User: Which surface does this 69-residue minibinder cover on its target, a group-specific protein from Bacillota?

Target: MKKFYIASSLKNVENVKYVIDQLKGMGFIHSYDWTQNDKVTSIDQMRDIGRKEMAAVKKSNFIVVLLPAGKGSHIELGIALGNSIKTYLYSPNDEVNDIEKTSVFYHQDGVHKCKGTLEELIQYIRKDQESVGC

Starting binder: HPYGGFSQRLFMYLKDYVYDKADEAKEKGLSWEEFKKIMLKEGEKSDDLKKFFEHFEDNIKWYTQNPYR

Computed backbone of the complex, before any changes:
């Protein structure tokens, strides 16, 4: 069973929850659901969450990065790239192609870009994953 | 639906506005209750803002109680 991780901003939680529900409905396993984390009040809790997130990325068969995303999500993108883990990079707009907003890391092999609606992202992932397996 | 009945464009605008206000409140040391009161008052002047805040309140609250990623 293939595992996935979602990297995004906490400000993007509505989109994250939708994508989680859709991917689980397709039979994928969510590696770590940070949207369910309780209030964090200590550096020790931060350290524990970071360990769980790094491990979750590394054990995933693919990750989804939902733009807009924060610094932690971009670190997670870097972990995925460094471990040759397939990345679906989503934006509702064309910011990935805007020199003032883009990142060199968005344009690496293994990054599969999708622009548009969340429904279009889900269909893209479904089709791409079907072409790889049964 | 992920947009709570809003168009994608309006949803993104309202999301950016509300979450920026949440960041401002957090920087000022406001409690959730103080922030909610401000947003409800602003919602009296904007039906879209009122509907957005009411629909996504739990997510916004959760955001204010977690560290930035």
């Amino acid at each position: 069973m293939k595992k996935f991780y979602i990297a995004s901003s906490l400000k993007n939680v509505e989109n994250v929850k939708y994508v989680i529900d859709q991917l689980k409905g397709m039979g994928f396993i969510h590696s770590y659901d940070w949207t369910q984390n309780d209030k964090v009040t200590s550096i020790d809790q931060m350290r524990d969450i970071g360990r769980k997130e790094m491990a979750a990325v590394k054990k995933s068969n693919f990750i989804v990065v939902l733009l807009p995303a924060g610094k932690g999500s971009h670190i997670e993108l870097g972990i995925a790239l460094g471990n040759s883990i397939k990345t679906y990079l989503y934006s509702p707009n064309d910011e990935v192609n805007d020199i003032e907003k883009t990142s060199v890391f968005y344009h690496q092999d293994g990054v599969h870009k999708c622009k548009g609606t969340l429904e279009e992202l889900i269909q893209y992932i479904r089709k791409d994953q079907e072409s790889v397996g049964c | 639906h992920p947009y709570g009945g809003f168009s994608q464009r309006l949803f993104m605008y309202l999301k950016d506005y509300v979450y920026d206000k949440a960041d401002e409140a957090k920087e000022k040391g406001l409690s959730w209750e103080e922030f909610k009161k401000i947003m409800l008052k602003e919602g009296e002047k904007s039906d879209d803002l009122k509907k957005f805040f009411e629909h996504f309140e739990d997510n916004i609250k959760w955001y204010t109680q977690n560290p930035y990623r």

Expert: It covers target L10, K11, V13 and E14, extending to P92 and L118 on one side and W34, E53 and E76 on the other. All structures and binding effects here are computed, not measured. Each design modifies the template, meaning the best binder so far.

User: Does Y3N+Y19I make a better or worse binder?

Expert: A far worse one, as predicted, with no reliable placement. Binder Y3 only grazes the target, but Y19 rests against target K11 and hydrogen-bonds to E14, a bond isoleucine cannot make.

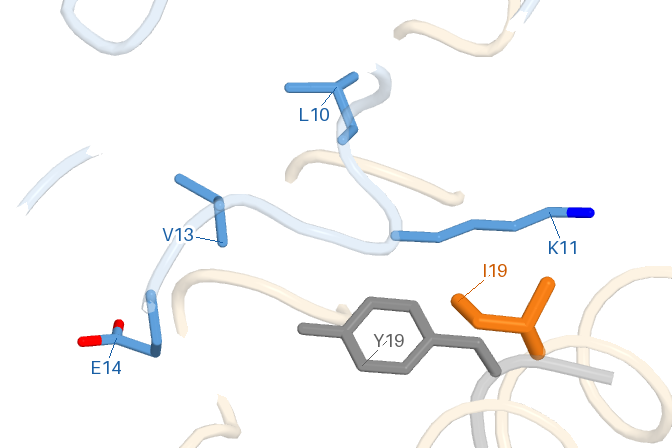
Y19I, old side chain gray and new orange, with target K11 and E14 in blue. Each close-up shows one of several predicted models, with close polar atoms joined by dashes; the discussion ignores those that don't recur across predictions.

User: Does F11I+D20E push affinity up or down?

Expert: Neither, in the predictions, so the template stays. Isoleucine loses most contact with target E14, and glutamate drops the salt bridge to K11. A new bridge from binder K15 to target E14 may compensate.

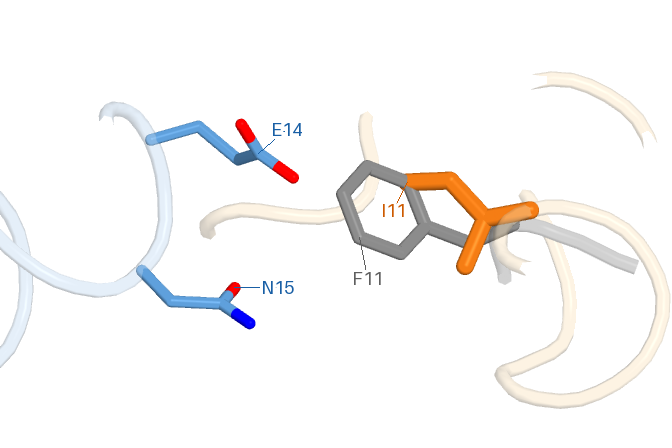
F11I beside target E14 and N15.

User: Summarise the effect of F11S+D23R.

Expert: Reduced predicted binding, with an uncertain pose. Serine removes the ring lying against target E14, while arginine puts a positive charge where aspartate pairs with target K11.

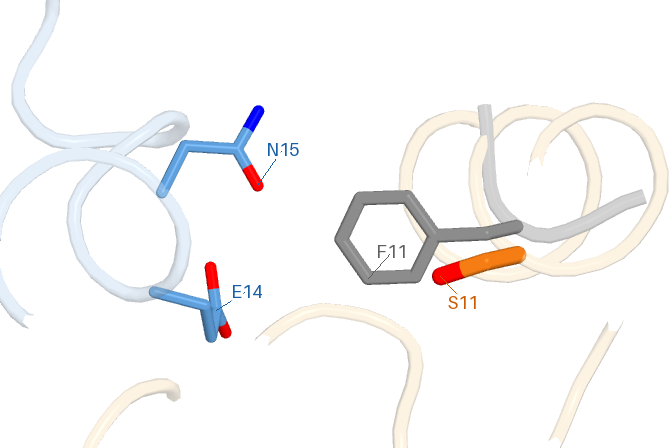
F11S beside target E14 and N15.

User: Is Y63R+R69K better or worse?

Expert: Far worse, with no dependable modelled pose. Binder Y63 covers target L10 and K11, while R69 bridges target E53 and E76. Lysine keeps the charge but lacks arginine's broad hydrogen-bonding head.

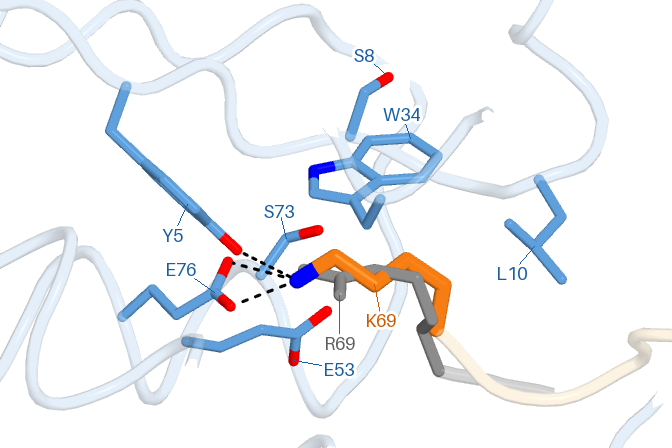
R69K among target W34, E53 and E76.

User: Which way does P2L+Y19L+R69Q move affinity?

Expert: Sharply down, by prediction, leaving the placement unclear. Glutamine cannot form binder R69's salt bridges, L19 lacks the hydroxyl that bonds to target E14, and L2 replaces a proline touching target Y18.

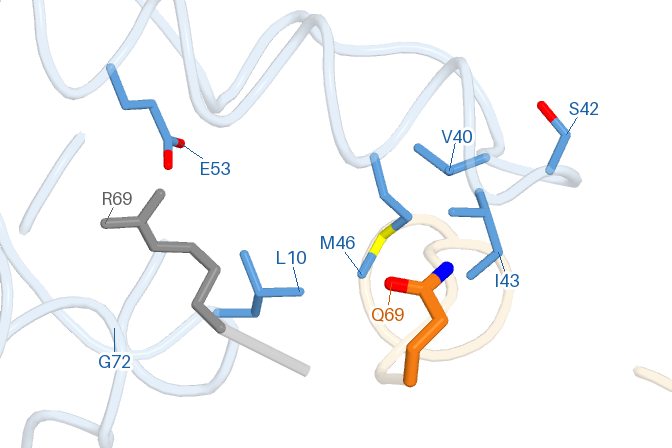
R69Q, overlaid on the template's pose, near target L10, M46 and E53.

User: What does F11Y+F56R do to binding?

Expert: It enhances predicted binding and becomes the template. Both phenylalanines merely lie against target E14; now Y11 hydrogen-bonds to it and R56 adds a salt bridge, though binder Y19 loses its bond there. Polar partners plausibly suit this carboxylate better.

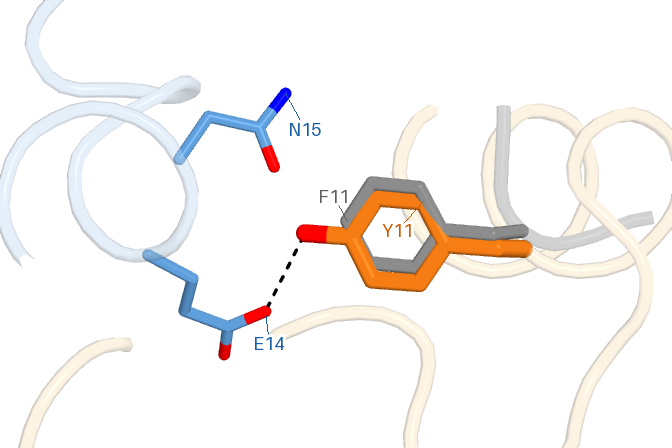
F11Y beside target E14 and N15.

User: Is P2Y+N59F a better or worse binder?

Expert: Worse, as modelled. Tyrosine loses proline's contacts with target E14 and N15, and phenylalanine trades a hydrogen bond to target K17 for packing. Binder D20's salt bridge also disappears.

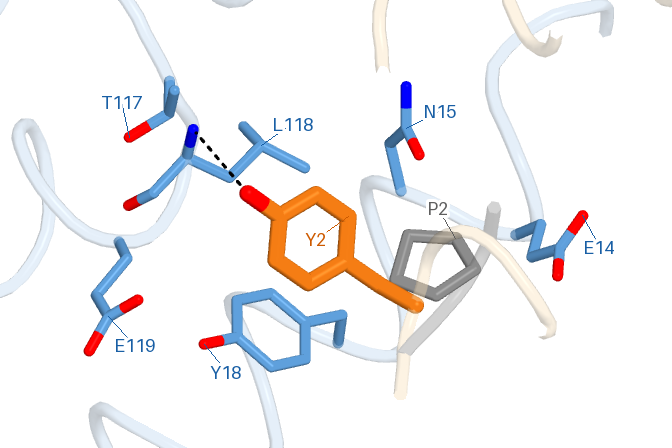
P2Y near target E14, N15, Y18 and L118.

User: Does M12F+Q65N raise or lower affinity?

Expert: It raises predicted affinity, and both replacements enter the template. The two positions still touch target P92 and K39, respectively, while binder K15 gains a bond to target K11's backbone. An aromatic ring may fit proline better, but the contacts leave the cause open.

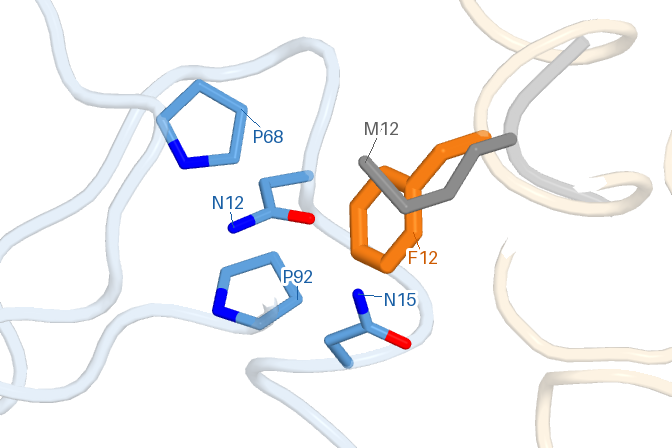
M12F near target P68 and P92.

User: Summarise the consequence of F12D+R56M.

Expert: Greatly reduced predicted binding. Aspartate hardly reaches target P92, and methionine touches E14 without pairing with its charge. Either loss could matter.

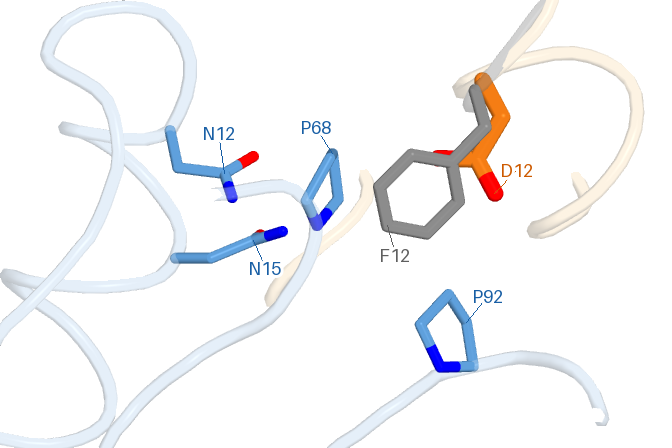
F12D near target P68 and P92.

User: Does Q8F+Y11H improve or worsen the binder?

Expert: It worsens predicted binding greatly. Phenylalanine lies against target P92 and G116 but cannot hydrogen-bond to their backbone as glutamine does. Histidine bonds to target N15 instead of E14.

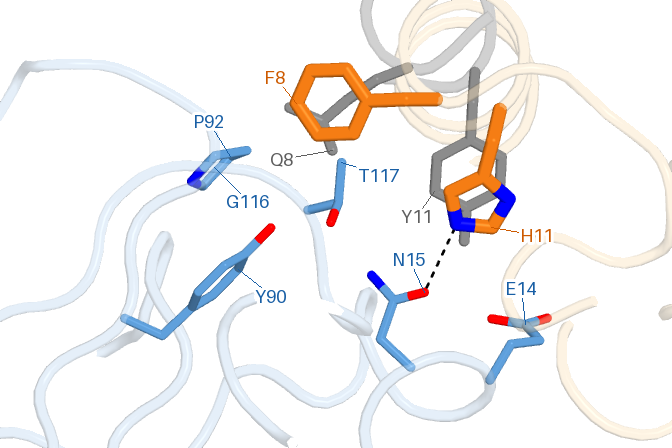
Q8F+Y11H with target E14, N15, P92 and G116.

User: Is affinity up or down with W62I+R69F?

Expert: Far down, as computed, with no trustworthy pose. Isoleucine lacks the broad ring that spans target L10, V13, W34 and T35, and phenylalanine offers target E53 and E76 no opposite charge.

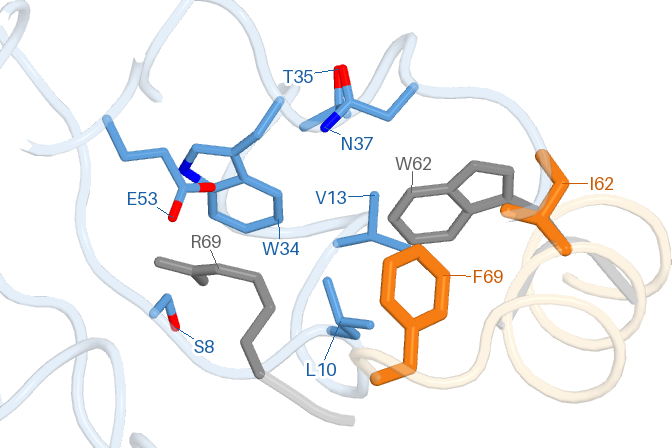
W62I+R69F, overlaid on the template's pose, with target L10, W34 and E53.

User: What follows from Q8Y+W62L+N65Q?

Expert: Enhanced predicted binding, making this the template. Tyrosine keeps a hydrogen bond to target P92's backbone while lying against G116 and T117, perhaps combining the merits of glutamine and phenylalanine. Leucine retains only the contact with target L10, and Q65 just brushes K39. No replacement can be credited alone.

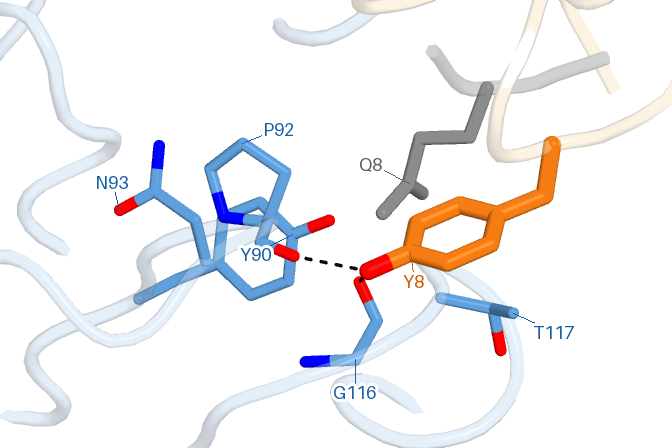
Q8Y beside target P92, G116 and T117.

User: Is Y8E+R56Y+L62F better or worse?

Expert: Far worse in prediction, without a settled placement. Glutamate removes the ring against target G116 and T117, and tyrosine forfeits the salt bridge to E14. Phenylalanine's part is unclear.

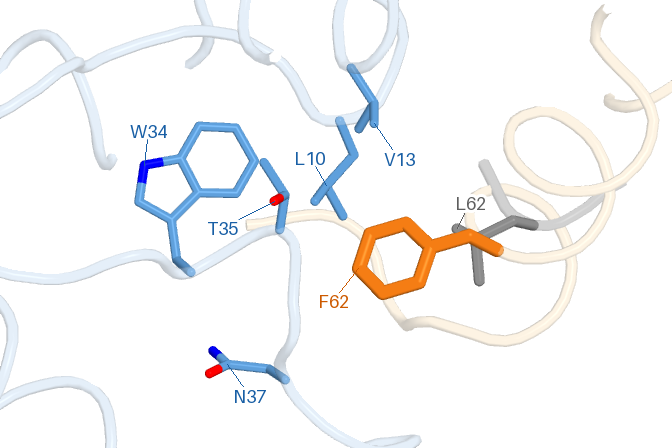
L62F near target L10, V13 and W34.

User: Where does Y63W+R69Y push affinity?

Expert: Steeply down, as modelled. Tryptophan preserves contact with target L10 and K11. Y69 still touches target L10 and W34 and hydrogen-bonds to N37 and E53, but both salt bridges vanish, probably the larger cost.

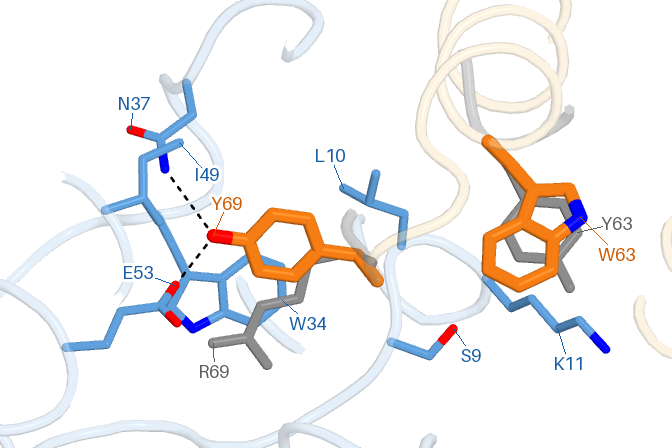
Y63W+R69Y with target L10, K11, W34 and E53.

User: Sum up the effect of Y3M+R69M.

Expert: Much weaker predicted binding. M3 loses the hydrogen bond to target L118's backbone. M69 is long and flexible like arginine but uncharged, and keeps only its contact with target L10.

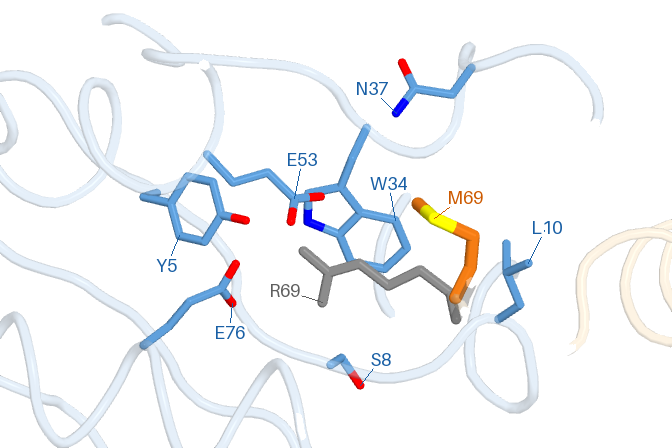
R69M among target L10, E53 and E76.

User: Does Y8Q+Y11W+F12M make a better or worse binder?

Expert: Far worse, by prediction. Glutamine now only skims the region around target P92, although methionine still contacts that residue. Tryptophan rests against target E14 and N15 without tyrosine's hydrogen bonds, suggesting bulk is no substitute.

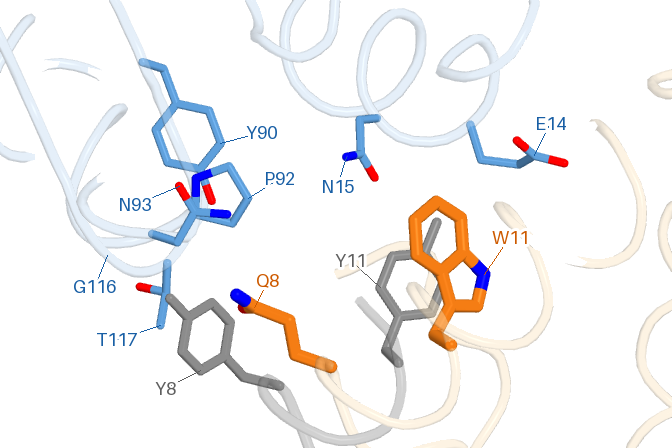
Y8Q+Y11W with target E14, N15, P92 and G116.

User: Does Y11K+Y19E+Y68V send affinity up or down?

Expert: Far down, as computed, with the pose unresolved. Three binder tyrosines go: Y11 bonds to target E14 and N15, Y19 lies against target K11, and Y68 covers target V40, M46 and I49 while bonding to E53. Valine is probably too short for that patch.

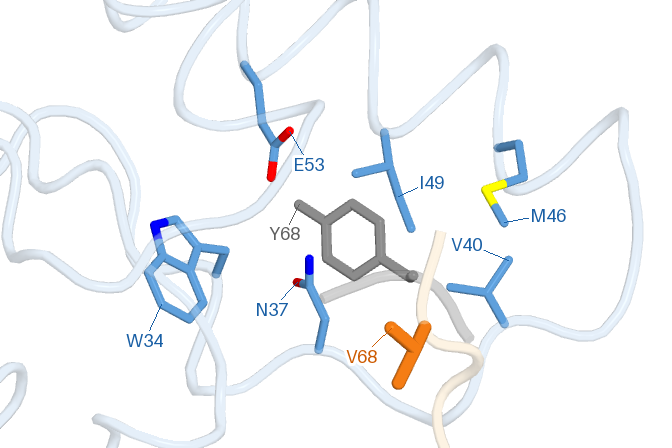
Y68V, overlaid on the template's pose, with target V40, M46, I49 and E53.

User: Which design is best overall, and what does this target want?

Expert: The template carrying Q8Y+F11Y+M12F+F56R+W62L has a confidently modelled interface and is predicted to bind far better than the start.

Its sequence: HPYGGFSYRLYFYLKDYVYDKADEAKEKGLSWEEFKKIMLKEGEKSDDLKKFFEHREDNIKLYTQNPYR

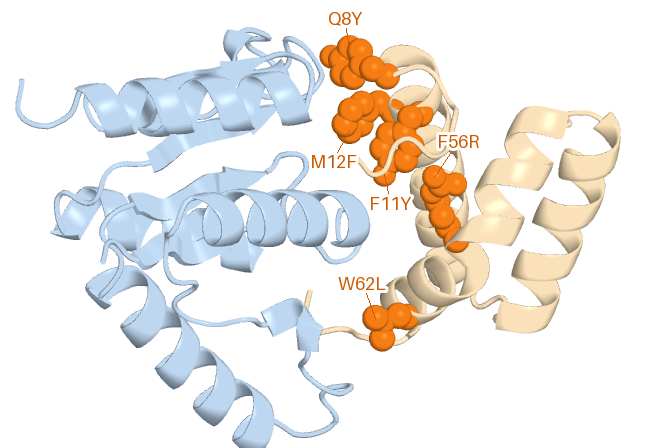
The final complex, target pale blue and binder pale orange, with side chains changed from the start as orange spheres.

The predictions favor arginine at binder position 69, pairing with target E53 and E76 amid several hydrogen bonds. They favor polar partners for target E14, here binder Y11 and R56, and aromatic rings around target P92, with binder Y8 supplying a hydroxyl and F12 a nonpolar face. Binder Y19, D23 and Y63 surround target K11, Y68 covers a hydrophobic patch, and leucine suffices at 62.

They disfavor replacing binder R69, even with lysine, placing acids at 8 or 12, and trading hydrogen bonds for bulk alone. Because replacements always come in groups here, each preference remains an inference.